# Nanobody recognition of ribosomal silencing factor RsfS

The target is ribosomal silencing factor RsfS from Actinomycetota: MTYRGDPSDTRELALAAAAIAYEKKAEDVVLLDMRGLVDYTDFLVICTGRTPRQTKAISEEIRHRLKKDMGVTPRRVEGEKEGDWILIDALDIVVHVFTPEARDFYRLDRLWREAPLEQFAPSPA

Starting nanobody, numbered sequentially along the chain: QVQLQESGGGLVQPGGSLRLSCAASGSISSFYLMGWYRQPPGKQREWVATILNTGSTSYADSVKGRFAISRDNAKNTVYLQMNDLKPEDTAVYYCNAASPTRSSWGQGTQVTVSS

The two are predicted to dock like this:
């Protein structure tokens, strides 16, 4: 199911990216609300793909569907060649797609312990 | 490509302070994060602190309130100010810089806290 929110509502944009990741079988999909804590983005979306092939598939689907469904083209994508850590910078949100080992190593959820953290739960279709 | 060099380690008494420096051979703003790790004698390397390219910081629980990570982009240097040092802070301290496409480590600097 495609998550369709208002792209000017940055929480809805983050939820859309999280839903796409979940549909592509990403694990441990979380949103961190960065508003009021930093100036460079409103939300982080962090998720796990079991292998570099899966992280690449998740990243490609997120980028494709954000553009197709919400008119949002990420400013920058890094790490797709390697696949252990992929960063999608869409200004109002930033998506991190990790393999389990990279996620455990960098521990981004510990970087912003003050940020409200929301575990993504899929909506009924 | 980017080389990191730590300095500022040494022997210090409990309750003392040290400031570690991590000088980079190139721009540190090209890395998503810079961090400090430490390896106590006979133990595995453990995370200490991280600073993002945006300035956001985070710390391990064991050092929060005593250590402060900072950076100077003009000097391509990251610092770790360590206050109220304890014997359990004794370790080799390593600087790390990482982005999704690359990672670099320094060679480490020894910090010894002993009376």

All structures and binding outcomes here are computed predictions, not measurements.

## Step 1: Y32I/P100Y

The nanobody mutations Y32I/P100Y are predicted to be severely damaging. In the starting design, which remains the baseline, Y32 of CDR1 rests against target W85, L87 and H96 and hydrogen-bonds to H96. P100 of CDR3 meets target E78, W85 and L87, so both loops share a largely hydrophobic patch. The variant cannot be placed reliably, and the mutations' separate effects are unknown.

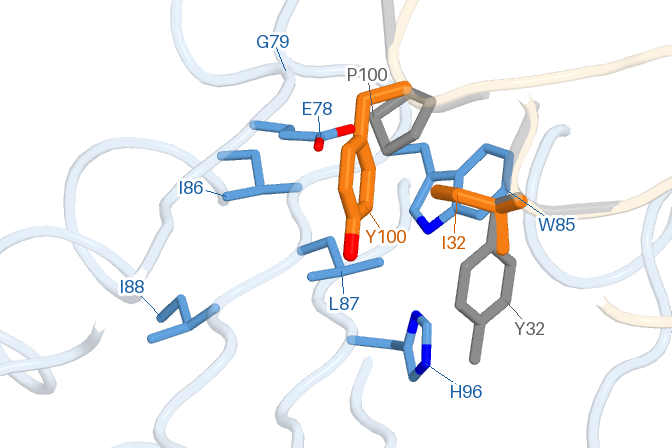
Y32I/P100Y laid onto the earlier pose near target E78, W85, L87 and H96, with old side chains gray, new ones orange and target residues blue. The close-ups each come from a single predicted structure, whose polar contacts are dashed; a bond that most other predictions lack is treated as absent in the text.

## Step 2: P100K

P100K alone sharply reduces predicted binding. Lysine could in principle pair with target E78, but no dependable binding mode emerges. A flexible, charged chain is probably a poor substitute for proline's compact ring against target W85 and L87.

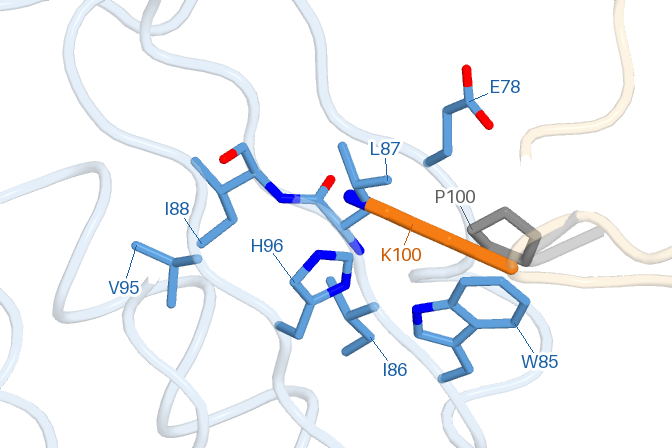
P100K laid onto the earlier pose beside target E78, W85 and L87.

## Step 3: P100I

P100I comes out far behind in the prediction. Isoleucine keeps the position nonpolar, yet the nanobody's placement becomes uncertain. Hydrophobicity therefore seems insufficient here: proline's shape, or its restraint of the CDR3 backbone, may matter too.

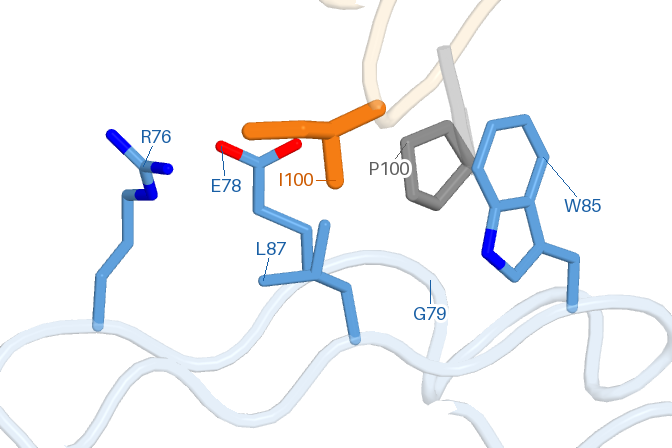
P100I laid onto the earlier pose near target E78, W85 and L87.

## Step 4: S56F/P100F

S56F/P100F is predicted to impair binding. Aromatic rings replace both the CDR3 proline and a CDR2 serine that lies against target W112. The modelled complex is too uncertain to show what either ring does, although the preceding steps make the loss of proline a plausible cause.

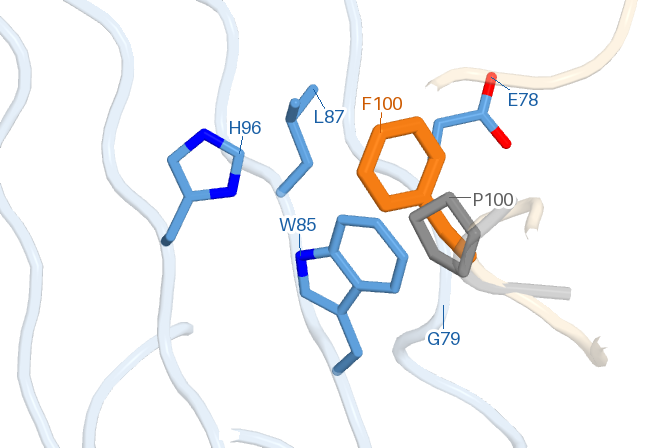
P100F with target E78, W85, L87 and H96.

## Step 5: T54V/T101S

Predicted binding is improved by T54V/T101S, which becomes the baseline. In CDR2, valine keeps threonine's contact with target Y40 while trading a hydroxyl for a methyl, which may suit the aromatic ring. In CDR3, serine only grazes target G79 and E82, as threonine did.

Elsewhere, nanobody L52 shifts from target L111 to Y40, and nanobody K64 gains a salt bridge with target E114. Nanobody L33 and Y37 lose contact with target Y106 and F105, respectively. Neither mutation can be credited alone.

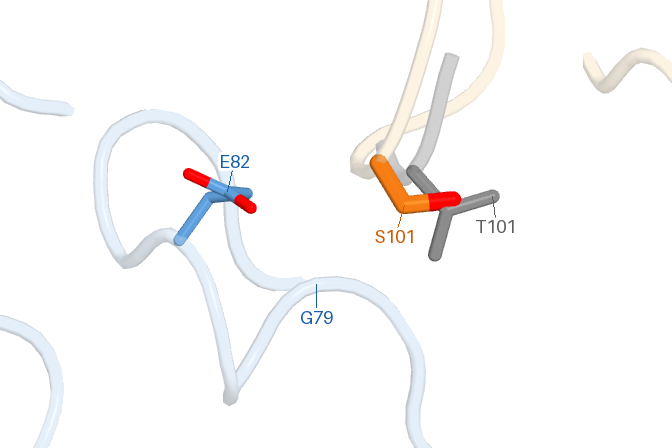
T101S beside target G79 and E82.

## Step 6: L33I/P100A

L33I/P100A falls behind the new baseline in the prediction. CDR1 isoleucine sits against target W85, Y106 and L108, where leucine only brushed W85 and L108. Alanine, however, keeps target E78 and W85 but loses L87, and the contacts that nanobody L52 and K64 gained in step 5 disappear. These losses may outweigh the closer CDR1 packing.

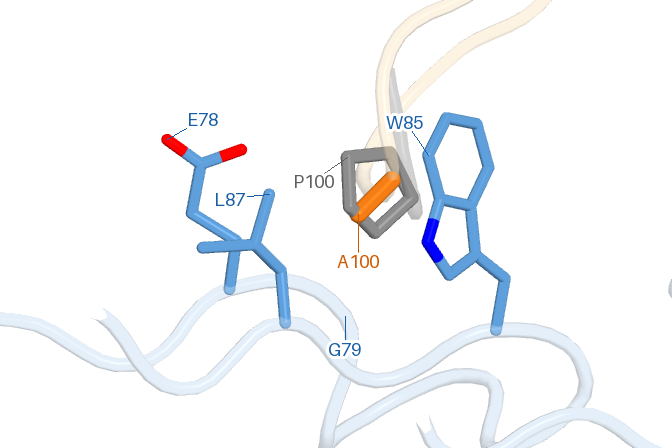
P100A with target E78, W85 and L87.

## Step 7: S101R

S101R is predicted to be damaging. The CDR3 arginine lies against target E82, which serine scarcely reached, but no salt bridge appears despite the opposite charges. The contacts do not explain the decline.

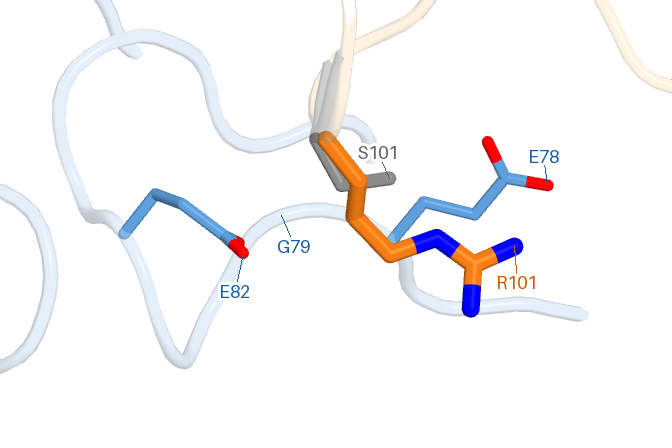
S101R near target E78, G79 and E82.

## Step 8: Y32K/S99D

With Y32K/S99D, predicted binding is greatly reduced. Lysine replaces the aromatic ring that covered target W85 and L87, while aspartate adds negative charge at a CDR3 position close to target E78. Charge burial and repulsion are both plausible penalties, but there is no trustworthy arrangement in which to examine them.

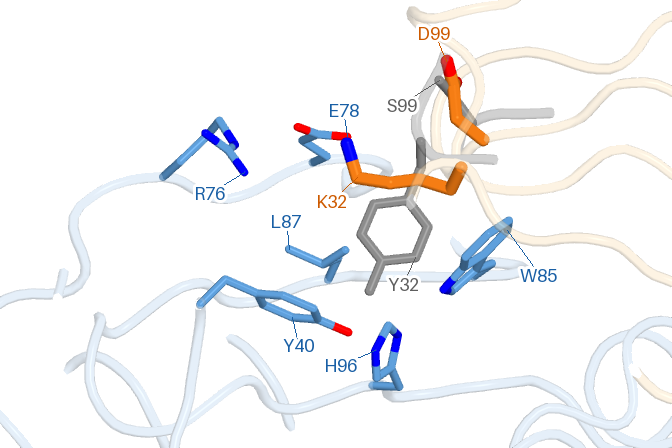
Y32K/S99D with target E78, W85, L87 and H96.

## Step 9: Y32Q/P100A

Y32Q/P100A comes out behind in the prediction. Glutamine still meets target W85 and L87 but gives up tyrosine's packing and hydrogen bond with H96. Alanine this time reaches target E78, W85, I86 and L87, so touching that patch is apparently not enough. As in step 6, nanobody L52 loses target Y40 and nanobody K64 loses target E114.

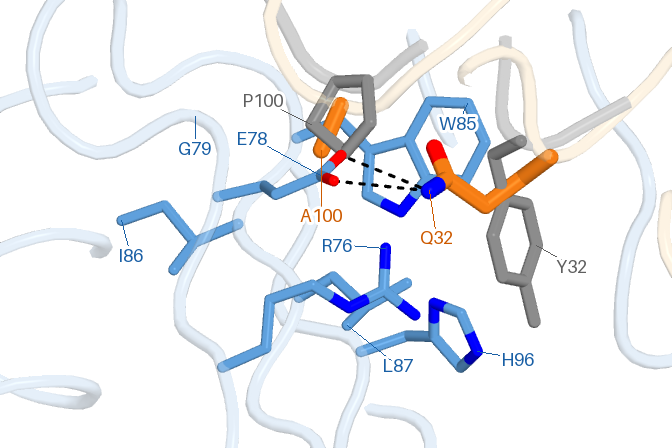
Y32Q/P100A with target E78, W85, I86, L87 and H96.

## Step 10: S56K

S56K is predicted to improve binding greatly and is carried forward. In the baseline, this CDR2 serine only skims target V38 and Y40. Lysine instead lies along target W112, hydrogen-bonds to the L111 backbone and forms a salt bridge with E114, a partner that nanobody K64 gives up. Its hydrocarbon stem and charged tip seem well matched to an aromatic ring beside an acid.

Nanobody L33, Y37 and L52 also recover their contacts with target Y106, F105 and L111, respectively.

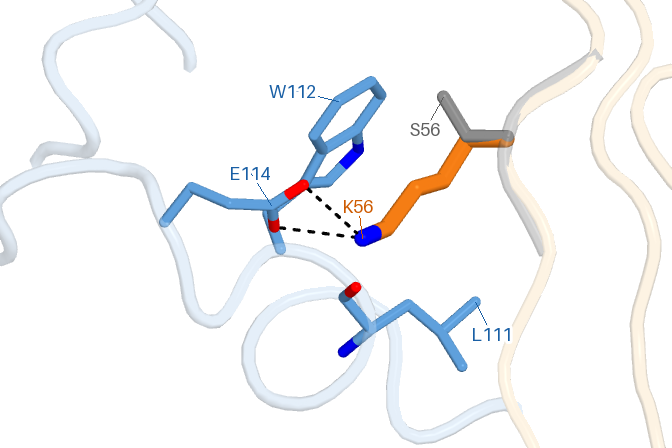
S56K near target L111, W112 and E114, with the old binder laid onto the new pose.

## Step 11: Y32G/P100G

Y32G/P100G is predicted to be highly damaging. Glycines remove both rings that cover target W85 and L87, along with the group that hydrogen-bonds to H96, and may loosen both loops. The variant has no well-defined position on the target.

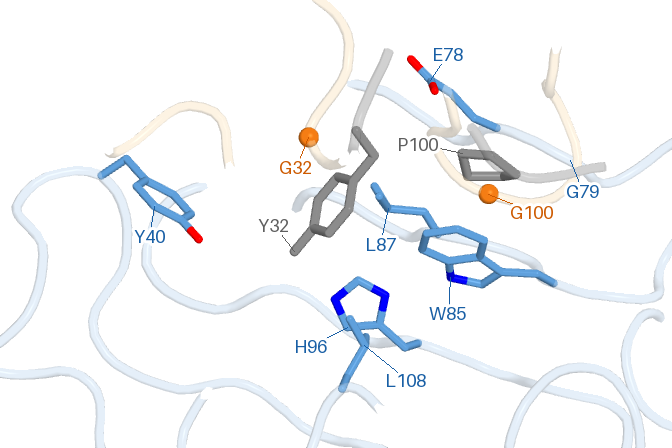
Y32G/P100G with target E78, W85, L87, H96 and L108.

## Step 12: K56I

Predicted binding is reduced by K56I. Isoleucine contacts target V38 and W112 but cannot reproduce the salt bridge to E114 or the hydrogen bond to the L111 backbone. Nanobody L52 also loses target L111. This suggests that lysine's charged tip contributes something nonpolar packing cannot replace.

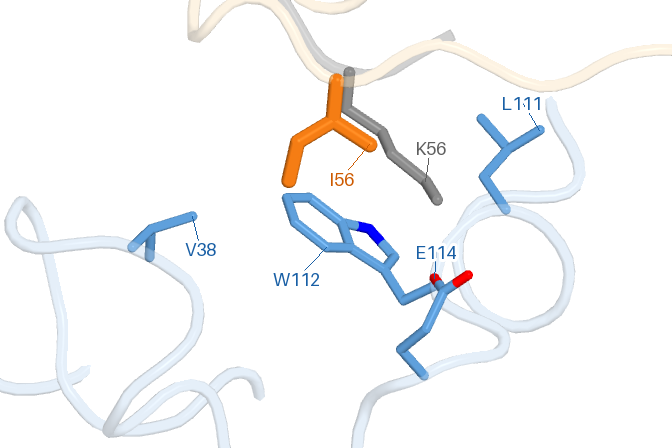
K56I among target V38, L111, W112 and E114.

## Step 13: P100I/S101R

The prediction puts P100I/S101R far behind. Each CDR3 mutation was unfavorable alone on an earlier baseline, and together they leave the contacts unresolved. Even with nanobody K56 present, the design does not appear to absorb these changes opposite target E78 and W85.

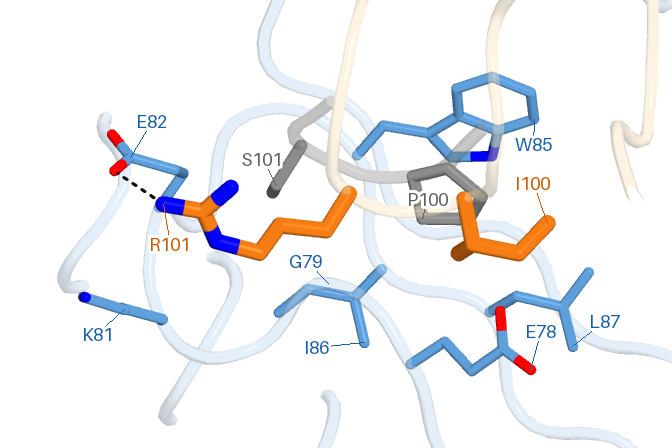
P100I/S101R near target E78, E82, W85 and L87.

## Step 14: S99D/P100I

S99D/P100I is predicted to impair binding severely. Nanobody S99 lightly touches target E78 and W85, so aspartate could face charge repulsion, but the variant's orientation is unreliable. Because P100I was already very damaging alone, any added cost of the aspartate is unknown.

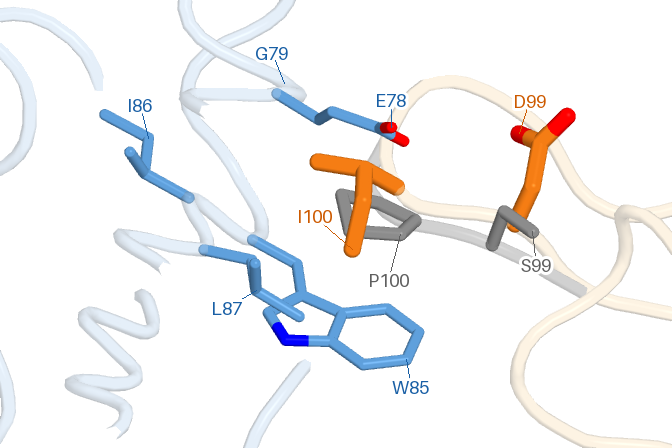
S99D/P100I beside target E78, W85 and L87.

## Step 15: S58D/S103K

S58D/S103K is predicted to be advantageous and becomes the baseline. In CDR2, aspartate retains serine's contact with target L111 and adds salt bridges to R110 and R113. In CDR3, lysine exchanges a glancing contact with target Y106 for a salt bridge to D84.

Nanobody W47 switches from target L111 to R110, and the backbones of nanobody Y59 and S101 gain hydrogen bonds to target R110 and E78, respectively. Charge complementarity probably underlies the gain, though neither mutation is tested alone.

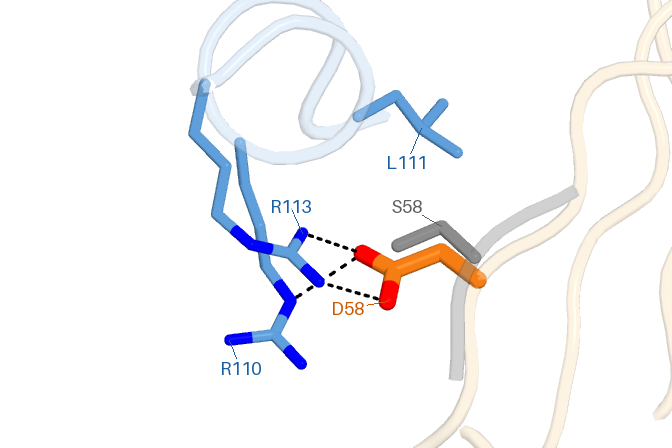
S58D with target R110, L111 and R113.

## Step 16: K56L/T57M

K56L/T57M lowers predicted binding. Leucine settles against target L111 and W112 but forfeits the E114 salt bridge. Next to it in CDR2, methionine finds no lasting partner where threonine brushed target L111. Nanobody W47, D58 and Y59 also lose their interactions with target R110. The result agrees with step 12, although methionine may share responsibility.

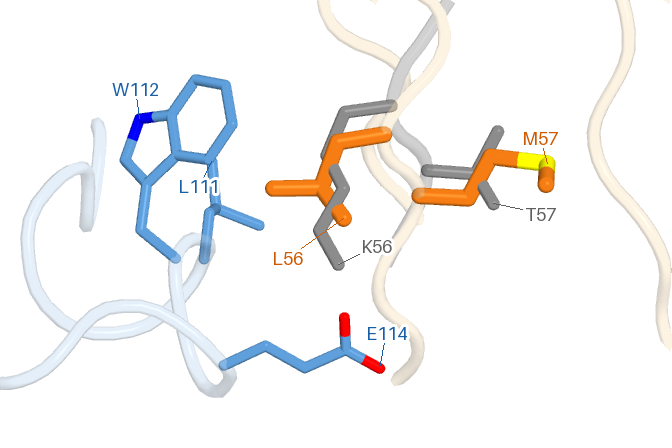
K56L/T57M near target L111, W112 and E114.

## Step 17: Y32Q/S101G

Y32Q/S101G trails the baseline in the prediction. Glutamine retains only target W85, losing L87, H96 and L108. Glycine gives up serine's packing and hydrogen bonds with target E78, and nanobody S99 loses its hydrogen bond to the same residue. Either loop's losses could account for the decline.

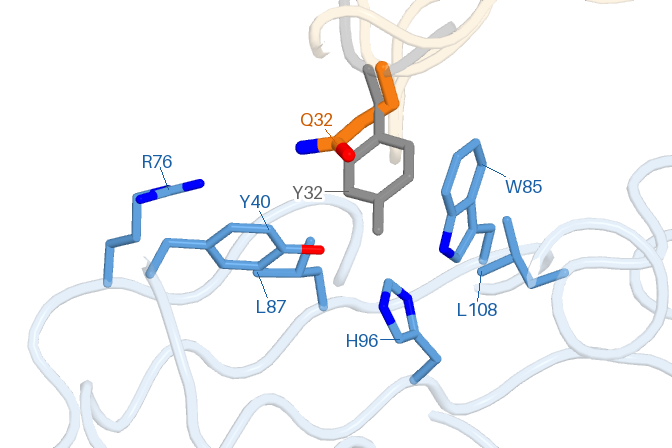
Y32Q with target W85, L87, H96 and L108.

## The resulting design

The best design carries T54V/S56K/S58D/T101S/S103K. It comes out far ahead of the start in the prediction, and its interface is modelled with confidence.

Final sequence: QVQLQESGGGLVQPGGSLRLSCAASGSISSFYLMGWYRQPPGKQREWVATILNVGKTDYADSVKGRFAISRDNAKNTVYLQMNDLKPEDTAVYYCNAASPSRKSWGQGTQVTVSS

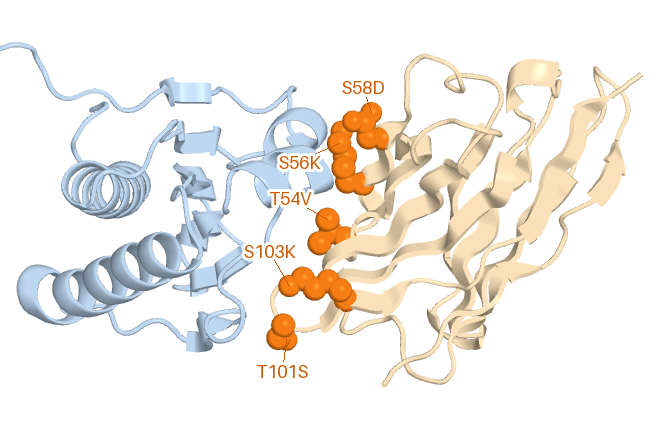
The whole final complex, with the target pale blue, the nanobody pale orange and side chains that differ from the start as orange spheres.

## What RsfS wants from a binder

The predictions favor nanobody P100 and Y32 over the target's W85/L87 patch, with tyrosine also hydrogen-bonding to target H96. The evidence for proline is direct, whereas Y32 is only ever changed alongside another residue.

Around that patch, they favor matched charges. Nanobody K56, beside target W112 and E114, gives the clearest single gain. Nanobody D58, facing target R110 and R113, helps as a pair with nanobody K103, facing target D84. A nonpolar V54 on target Y40 and a small, polar S101 near target E78 are likewise favored together. Nanobody L33, Y37, L52 and W105 supply hydrophobic contacts along the target's helical residues.

The predictions argue against replacing the nanobody's P100, even with another hydrophobic residue, removing the aromatic ring at 32, exchanging K56 for an aliphatic side chain, or placing arginine at 101.